Designing an antibody against a fibronectin type-III domain-containing protein

One lysine stood out at this site. It sat in a loop of the target, a fibronectin type-III domain-containing protein from Desulfobacterales, with side chains from both halves of an antibody Fv gathered around it. Nobody measured binding here, and every structure and outcome came from computational prediction.

The target sequence was: MNINFKSFVVGFVALMWLSASAYAGSLATPELDAPKDKAKNQVLTTVLKWKPVPGAKGYRVFVSASDAIKNLVPGAACKDCFVDEKTDKPTYQIPPKRLKKDIPYFWTVRAVSGTEEGPVAPVRSYTMASTFFMDMD

The starting antibody was: VH: QVQLKQSGAELMKPGASVKISCKATGYTSDDDWSEWVKQRPGHGLEWIGEIHLGEGYTNYNEKFKGKATLTADTSSNTAYMQLSSLTSEDSAVYYCARIKRIPGPPFYIVFIAFWGQGTSVTVSS VL: DIQLTQSPASLSASVGETVTITCRASGNVKGDLAWYQQKQGKSPQLLVYNADSLADGVPSRFSGSGSGTQYSLKINSLQPEDFGNYYCQHADNYLWTFGGGTKLELK

Structure prediction before any mutation:
């Protein structure tokens, strides 16, 4: 009567290997390009830019008055963000009409592919240019 | 008090283009928005698009992309809308408008506060 | 995109009556809603902004209310000059959206 001790050892190794492979990352964190962190004097036509992420089918962009967006996990929505939107390009034009010129706004991006979402990039901030025009009656 | 004065009524042939002007008086700011609205008889108000007077940033209702082109001349405080390839569906009154922004945390509250008198465009059959 | 549905589409009333016009948004607009009056042959005029704030020069017989997806314009003690068309309007970050309008006619 032969007892199969080798089958249990092989089974354990396979399970450990599958577990390690199961949480290897799939979509990388985007590398933010422009504007630079804490950039000042941004214009209305400022475009958020990052480097393309291999395997991404698109991106999810967040803009907020709070840096709490640094804590967004993959898949999480931002209920109180000014922007929580998808784009298929590694760029995003911020809608300018409601932005104030005297406070910092925070932004980040994550890559997406179907239902899969990667981690957010390190958060950057920017401030709109303060423009003053004399009233010329 | 802001006043918006639009160019006069236009009678146009199909396939032509028309350019409507909108001059603001009592108001001088490059940080302002010109809104454009269409109203056909029996139809309500329909937003066409907007232009930032200082930077020239434009944003259009998807329905009007390729139909309407917005421009501005900040030195004369005048915005323009050109309608191309006119058809009978373009017969309407066209309004220009300006917004007002008031503080809201952390973003402005915005609304259309000032309206031009309207420009009637009639496209003959 | 937010869509606005006004009701009723038309309403007949007499001078001195009180009427209410409603505007339903397809999603929560968080009080970012304005009301406009348009008299025959005239431009629209702002009545109410931010759901319940009366614009300068608008008579106190007009009032706006609502929250979330449901908003109302109330006109107490109708006057002859109040007949015309009424529109609700929402602005998001990119778009301006108008309701379909309500025609208020003298009975």
């Amino acid at each position: 009567m032969n007892i199969n001790f080798k089958s249990f050892v092989v089974g354990f190794v396979a399970l450990m290997w599958l577990s390690a492979s199961a949480y290897a990352g799939s979509l990388a964190t985007p590398e933010l390009d422009a504007p630079k962190d804490k950039a000042k004097n941004q214009v209305l036509t400022t475009v958020l830019k990052w480097k393309p992420v291999p395997g991404a089918k698109g991106y999810r962009v967040f803009v907020s008055a709070s840096d709490a967006i640094k804590n967004l996990v993959p898949g999480a929505a931002c209920k109180d963000c000014f922007v929580d939107e998808k784009t298929d390009k590694p760029t995003y034009q911020i809608p300018p009409k409601r932005l104030k010129k005297d406070i910092p706004y925070f932004w980040t991006v994550r890559a997406v592919s179907g239902t899969e979402e990667g981690p957010v990039a390190p958060v950057r901030s920017y401030t709109m240019a303060s423009t003053f025009f004399m009233d010329m009656d | 008090q802001v006043q918006l004065k639009q160019s006069g009524a236009e009678l146009m042939k199909p396939g032509a283009s028309v350019k409507i002007s909108c001059k603001a008086t009592g108001y001088t700011s490059d940080d302002d928005w010109s809104e454009w609205v269409k109203q056909r008889p029996g139809h309500g108000l329909e937003w066409i698009g907007e232009i930032h007077l200082g930077e020239g940033y434009t944003n259009y209702n998807e329905k009007f992309k390729g139909k309407a082109t917005l421009t501005a001349d900040t030195s004369s405080n005048t915005a323009y809308m050109q309608l191309s390839s006119l058809t009978s569906e373009d017969s309407a009154v066209y309004y220009c408008a300006r917004i007002k922004r008031i503080p809201g945390p952390p973003f402005y509250i915005v609304f259309i506060a000032f309206w031009g008198q309207g420009t009637s465009v009639t496209v003959s059959s | 995109d937010i869509q606005l549905t006004q009701s009723p589409a038309s309403l007949s009333a007499s001078v001195g009556e009180t009427v209410t016009i409603t505007c339903r948004a397809s999603g929560n607009v968080k009080g970012d809603l304005a009301w406009y009056q348009q008299k025959q042959g005239k431009s629209p005029q702002l009545l109410v902004y931010n759901a319940d704030s009366l614009a300068d020069g608008v008579p106190s017989r007009f009032s706006g209310s609502g929250s979330g997806t449901q908003y109302s314009l109330k006109i107490n003690s109708l006057q002859p000059e109040d007949f015309g068309n009424y529109y609700c309007q929402h602005a998001d970050n990119y778009l301006w959206t108008f309701g379909g309008g309500t025609k208020l006619e003298l009975k």

Numbering ran sequentially along each chain, without a standard antibody scheme. Our lysine, target Lys97, formed a salt bridge with heavy-chain Glu50 and lay against heavy-chain Trp33, Ile99 and Val110 and light-chain Trp96. Next door, target Arg98 paired with light-chain Asp32. Each round edited the current lead, initially this antibody, and was compared with it.

Round 1. Heavy-chain Asp31 to Phe, Tyr57 to Arg and Val110 to Pro were together predicted to diminish binding sharply. Asp31 had paired with target Lys101, Tyr57 had covered target Thr45, Gln93 and Pro96, and Val110 had rested on target Lys97 and Arg98. The variant could not be placed reliably, so its new contacts were unknown and no single edit could be blamed.

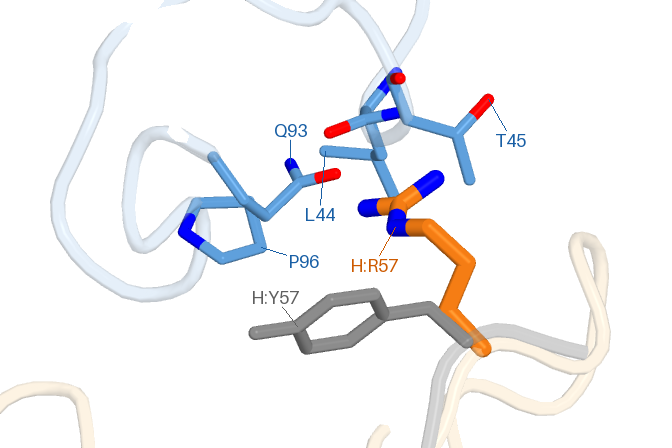
Heavy-chain Tyr57 to Arg is laid onto the earlier pose near target Leu44, Thr45, Gln93 and Pro96, with the old side chain gray, the new one orange and target residues blue. Throughout, dashed lines are the polar contacts of just the one model drawn; a bond that most other predictions lack is treated as absent in the text.

Round 2. With heavy-chain Gly104 to Ser and light-chain Tyr94 to Leu, predicted binding stayed about level. Serine lost the glycine's backbone hydrogen bond to target Lys100. Leucine, having no hydroxyl, gave up a hydrogen bond to target Tyr92 but still leaned on target Pro95. Neither bond seemed essential, and the lead was kept.

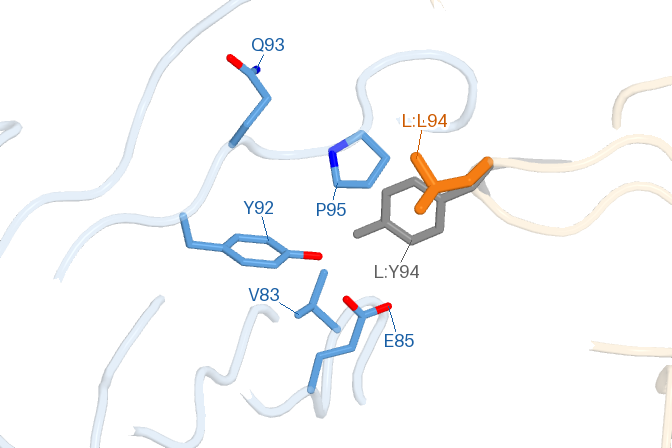
Light-chain Tyr94 to Leu is shown with target Glu85, Tyr92, Gln93 and Pro95.

Round 3. Heavy-chain Asp31 to Ser, on its own, made little difference to predicted binding. The salt bridge to target Lys101 disappeared, and serine found no lasting partner. Heavy-chain Glu50 also stopped packing against target Lys97. The lost bridge had apparently been worth little, as often happens when water competes for charged groups.

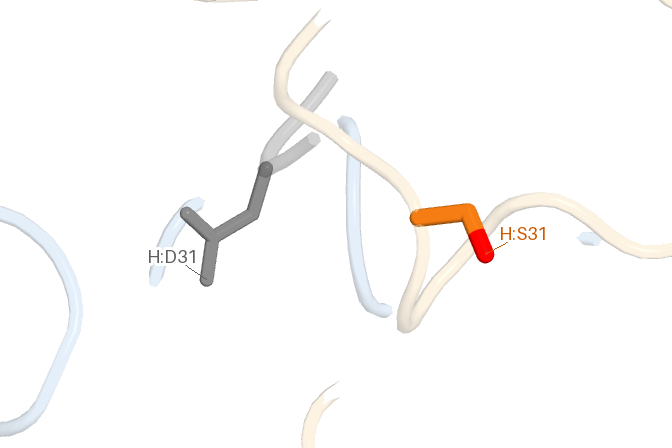
Heavy-chain Asp31 to Ser appears with the old binder laid onto the new pose and no target residue close enough to draw.

Round 4. Pairing heavy-chain Asp31 to Asn with light-chain Trp96 to Glu also left predicted binding essentially unchanged. Asparagine traded the bridge to target Lys101 for contact with target Leu44. In CDR-L3, the ring against target Lys97 gave way to a salt bridge, and heavy-chain Glu35 formed another with that lysine. Heavy-chain Glu55 gained a hydrogen bond to target Thr45. Extra charge pairing may simply have offset lost packing, and neither edit was kept.

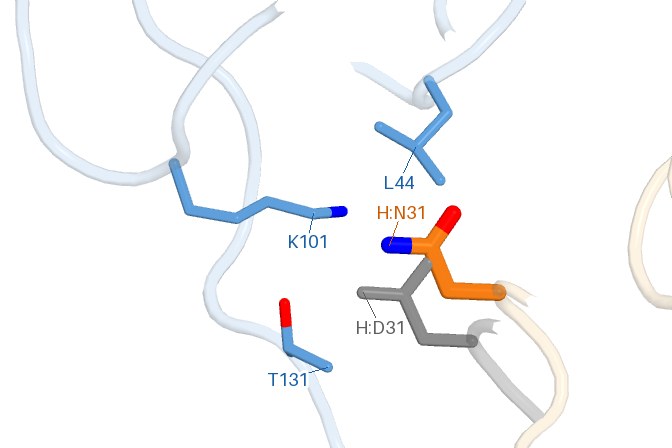
Heavy-chain Asp31 to Asn is shown with target Leu44, Lys101 and Thr131.

Round 5. Heavy-chain Glu55 to Tyr and Arg101 to Tyr, with light-chain Tyr94 to Gly, were predicted to diminish binding. Tyr55 lay against target Leu44 and Phe132 but lost the glutamate's hydrogen bond to the Leu44 backbone. Tyr101 pressed on target Lys97, which the arginine had only grazed, while glycine abandoned target Tyr92 and Pro95. The pose moved, and contacts with target Pro96 and Phe82 fell away. The new rings apparently did not cover those losses.

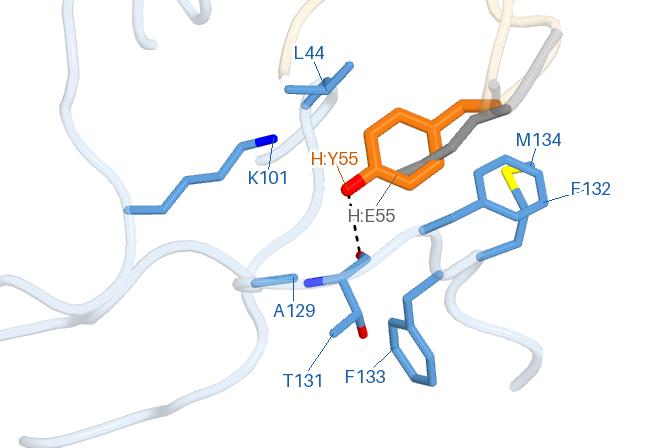
Heavy-chain Glu55 to Tyr is shown near target Leu44, Thr131 and Phe132, with the old binder laid onto the new pose.

Round 6. Heavy-chain Thr28 to Arg, Trp33 to Arg and Pro106 to Ile brought a steep fall in predicted binding. Thr28 had held no stable contact, but Trp33 had spanned target Leu44, Pro96 and Lys97, and Pro106 had met target Ala65 and Tyr105. No trustworthy pose emerged. Replacing a broad ring with a positive charge beside the lysine was a plausible cause, though it was never tested alone.

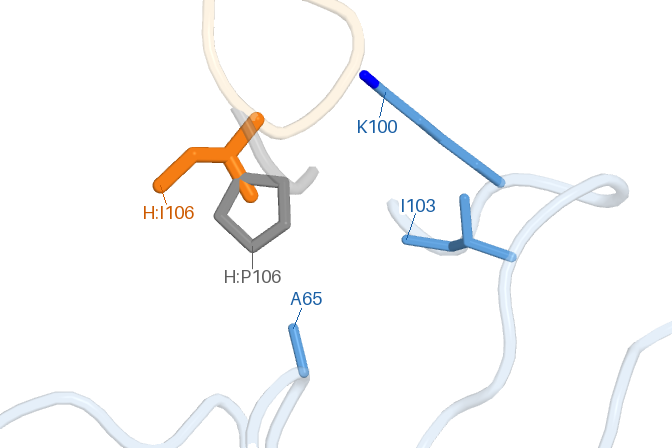
Heavy-chain Pro106 to Ile is laid onto the earlier pose near target Ala65, Lys100 and Ile103.

Round 7. Light-chain Lys30 to Arg and Asn93 to Tyr were predicted to diminish binding. The lysine had brushed target Lys79, whereas arginine held no contact. Tyrosine stayed on target Phe82, added a hydrogen bond to its backbone, and exchanged target Pro95 for Glu85. These contacts did not readily explain the decline.

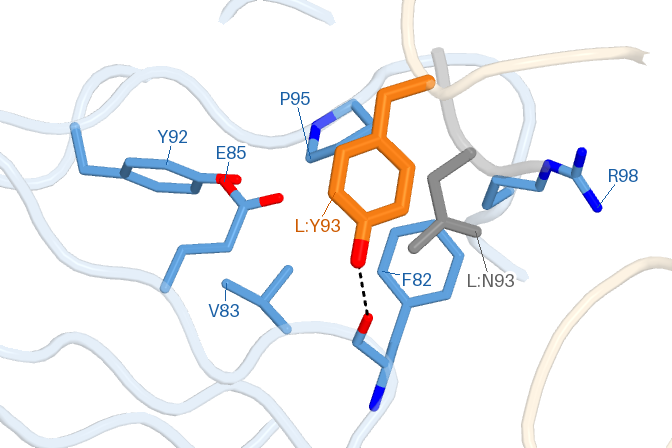
Light-chain Asn93 to Tyr is shown with target Phe82, Glu85 and Pro95.

Round 8. Light-chain Asp92 to Val, Asn93 to Gln and Tyr94 to Glu had no clear effect on predicted binding. Valine dropped faint contacts with target Lys97 and Arg98, and glutamine moved from target Phe82 and Pro95 to Glu85. Glu94 lost the bond to target Tyr92 but kept Pro95 and bridged to Lys97. Heavy-chain Glu55 lost its bond to the target Leu44 backbone. Gains and losses seemed to cancel, so the starting antibody remained the current lead.

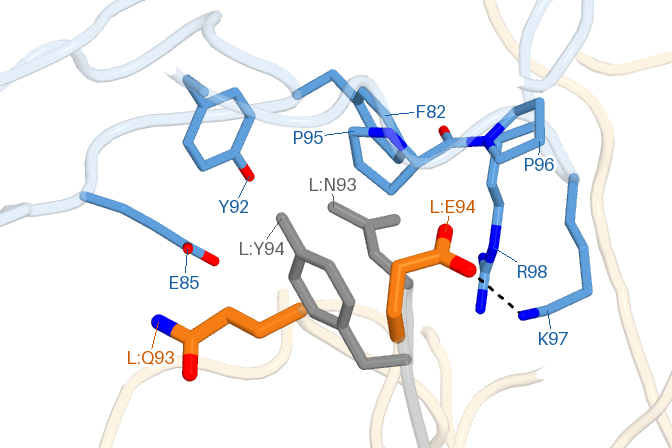
Light-chain Tyr94 to Glu and Asn93 to Gln are shown with target Phe82, Glu85, Pro95 and Lys97.

Round 9. Heavy-chain Phe107 to Trp and light-chain Asp92 to Asn were predicted to boost binding. In CDR-H3, phenylalanine had touched target Phe82, Leu99 and Tyr105, while tryptophan lay against Cys81, Phe82 and Arg98. An indole offers a broad face to both aromatic rings and arginine, which may have helped. Asn92 skimmed target Lys97 and Arg98, just as the aspartate had. Credit belonged to the pair, and both edits entered the current lead.

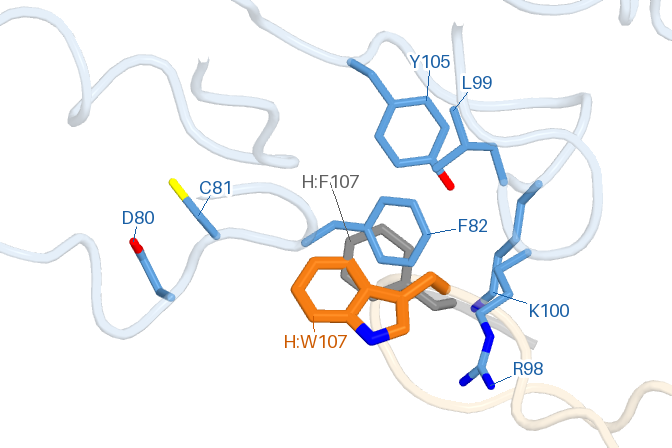
Heavy-chain Phe107 to Trp is shown with target Cys81, Phe82, Arg98, Leu99 and Tyr105.

Round 10. After heavy-chain Asp31 to Thr and Arg101 to Gly, predicted binding diminished. Threonine lost the bridge to target Lys101, and glycine lost the hydrogen bond that Arg101 made, in this lead, to the backbone of target Lys97. Since the bridge had been dispensable in round 3, suspicion fell on removing the arginine.

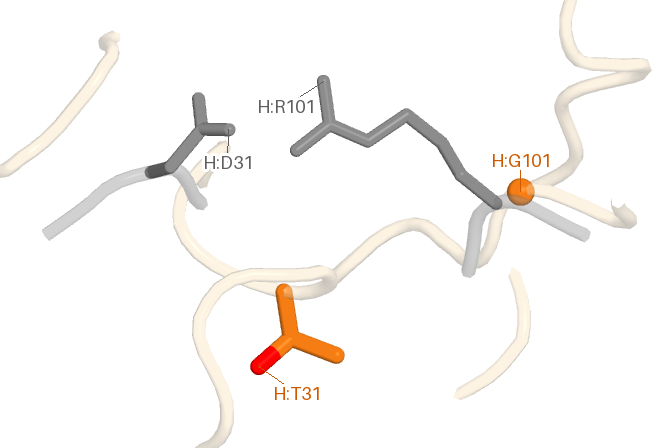
Heavy-chain Asp31 to Thr and Arg101 to Gly appear with the old binder laid onto the new pose and no target residue close enough to draw.

Round 11. A single edit, heavy-chain Pro106 to Gly, was predicted to boost binding. Glycine surrendered the proline's contact with target Ala65 but preserved the backbone hydrogen bond to target Tyr105. With no contact gained, one possible explanation was that a freer backbone let CDR-H3 settle with less strain. This variant became the current lead.

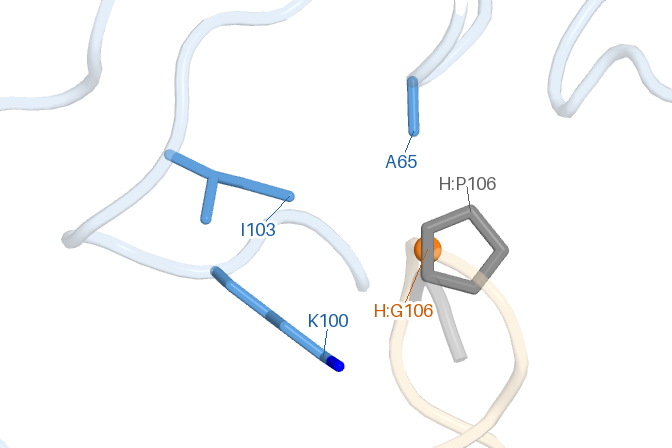
Heavy-chain Pro106 to Gly is shown with target Ala65, Lys100 and Ile103.

Round 12. Heavy-chain Glu35 to Asp and Gly106 to Leu, with light-chain Tyr94 to Asp, were predicted to diminish binding greatly. Asp35 bridged to target Lys97, which the glutamate had scarcely reached. Leucine touched target Ala65 but lost the backbone bond to target Tyr105. Tyr94 had by now been hydrogen bonding to target Tyr92 and Gln93 and lying along Gln93, Pro95 and Pro96. Aspartate forfeited all that and put its negative charge near target Glu85. Repulsion and lost contacts probably outweighed the new bridge.

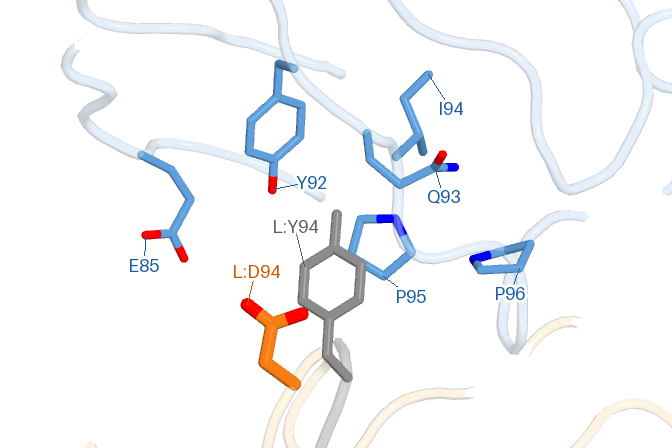
Light-chain Tyr94 to Asp is shown with target Glu85, Tyr92, Gln93, Pro95 and Pro96.

Round 13. Heavy-chain Glu50 to Ala and Arg101 to Ser produced a large drop in predicted binding. Alanine could neither pair with target Lys97 nor pack closely against it, and serine lost the arginine's glancing contacts with target Lys97, Asp135 and Asp137. Heavy-chain Glu35 picked up a bridge to the lysine, but contacts with target Lys100, Cys81 and Tyr92 vanished. Glu50 may have helped position the wider interface, although the two edits could not be separated.

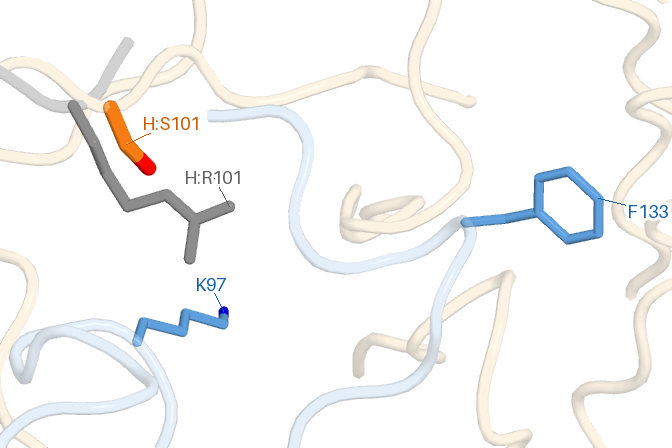
Heavy-chain Arg101 to Ser is shown with target Lys97 and Phe133.

Round 14. Heavy-chain Asp31 to Leu and Glu35 to Asn were predicted to diminish binding severely. In the current lead, Asp31 only grazed target Lys101, Thr131 and Phe133, and Glu35 only grazed target Lys97. Neither replacement held a contact, and the pose shifted. Such faint contacts hardly explained the loss, though removing two negative charges near a lysine-rich loop might have contributed.

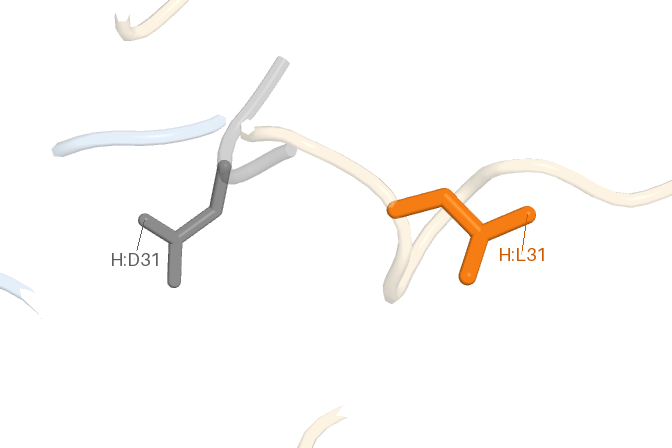
Heavy-chain Asp31 to Leu appears with the old binder laid onto the new pose and no target residue close enough to draw.

Round 15. Heavy-chain Val110 to Pro, now tried alone, diminished predicted binding. Valine had rested on target Arg98, and proline touched both Arg98 and Lys97, so lost contact was no explanation. Proline restricts the backbone and removes an amide hydrogen, which may have disturbed CDR-H3 here and in round 1.

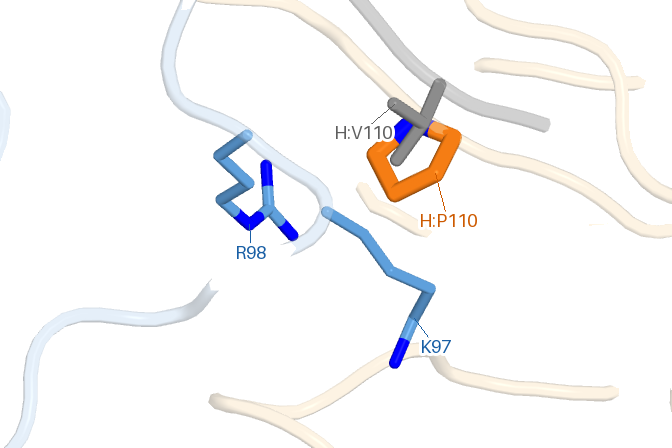
Heavy-chain Val110 to Pro is shown with target Lys97 and Arg98.

Round 16. Heavy-chain Trp107 to Val left predicted binding about where it was. Valine kept target Phe82 and Arg98 and exchanged Cys81 for Tyr105, while light-chain Asn93 gained a hydrogen bond to the target Phe82 backbone. A smaller hydrophobic group apparently sufficed, which cautioned against crediting round 9 to ring size. The current lead kept its tryptophan.

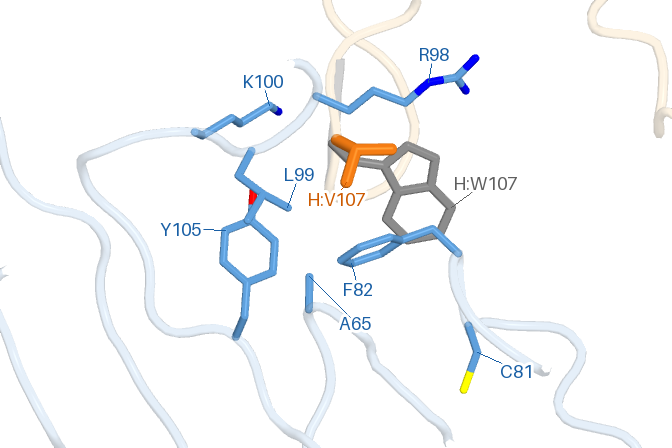
Heavy-chain Trp107 to Val is shown with target Cys81, Phe82, Arg98 and Tyr105.

Round 17. Heavy-chain Ser29 to Asp and Ile99 to Val, with light-chain Ala91 to Ser, were predicted to boost binding. Asp29 lost a faint contact with target Met134, Val99 packed against target Lys97 where isoleucine had lately only brushed it, and Ser91 retained the backbone bond to target Arg98. The pose shifted, bringing heavy-chain Asp30 into a salt bridge with target Lys101, Asp31 onto Lys97 and Trp33 onto Thr45. Some contacts with target Leu44, Pro95 and Tyr92 were lost. The benefit may have come from this reseating, and all three edits were carried forward.

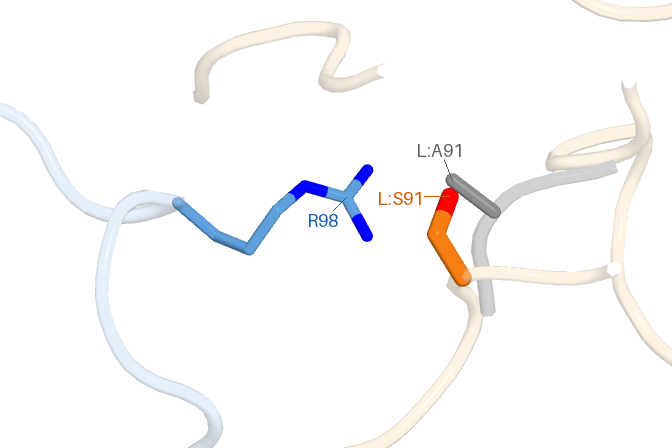
Light-chain Ala91 to Ser is shown with target Arg98.

That design was the best overall, with a confidently modelled interface and predicted binding far above the start. It carried heavy-chain Asp29, Val99, Gly106 and Trp107, and light-chain Ser91 and Asn92.

Its sequence was: VH: QVQLKQSGAELMKPGASVKISCKATGYTDDDDWSEWVKQRPGHGLEWIGEIHLGEGYTNYNEKFKGKATLTADTSSNTAYMQLSSLTSEDSAVYYCARVKRIPGPGWYIVFIAFWGQGTSVTVSS VL: DIQLTQSPASLSASVGETVTITCRASGNVKGDLAWYQQKQGKSPQLLVYNADSLADGVPSRFSGSGSGTQYSLKINSLQPEDFGNYYCQHSNNYLWTFGGGTKLELK

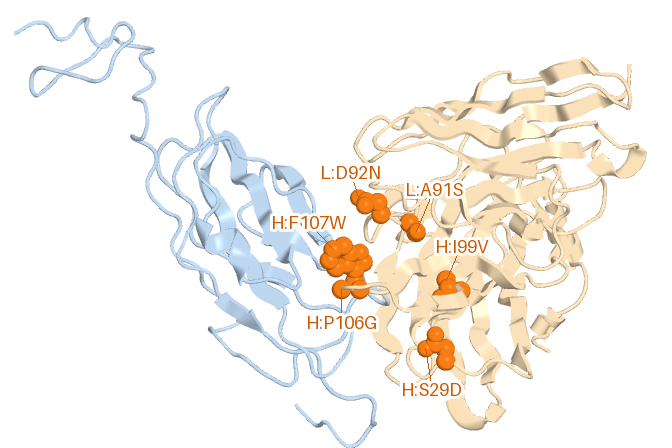
The whole final complex is shown with the target pale blue, the binder pale orange and side chains that differ from the start as orange spheres.

So what did this target want? The predictions favored enclosing target Lys97, with heavy-chain Glu35 and Glu50 at its charged tip and heavy-chain Trp33, Val99 and Val110 and light-chain Trp96 packed around it. Heavy-chain Arg101 bonded to its backbone, and every variant replacing that arginine fared worse, though always alongside other edits. Target Arg98 was held by an acid, light-chain Asp32, and by the backbones of light-chain Ser91 and heavy-chain Tyr108.

Around that core, the predictions favored rings at heavy-chain 33, 52 and 57 over target Leu44, a hydrophobic side chain at heavy-chain 107 against target Phe82, and glycine at heavy-chain 106, whose backbone bonded to target Tyr105. Small polar residues were tolerated at heavy-chain 31. The clearest thing to avoid was proline at heavy-chain 110. On evidence from combined edits, the predictions also disfavored stripping the acids or heavy-chain Trp33 from around target Lys97, bulky hydrophobic groups at heavy-chain 31 or 106, and an aspartate at light-chain 94 facing target Glu85.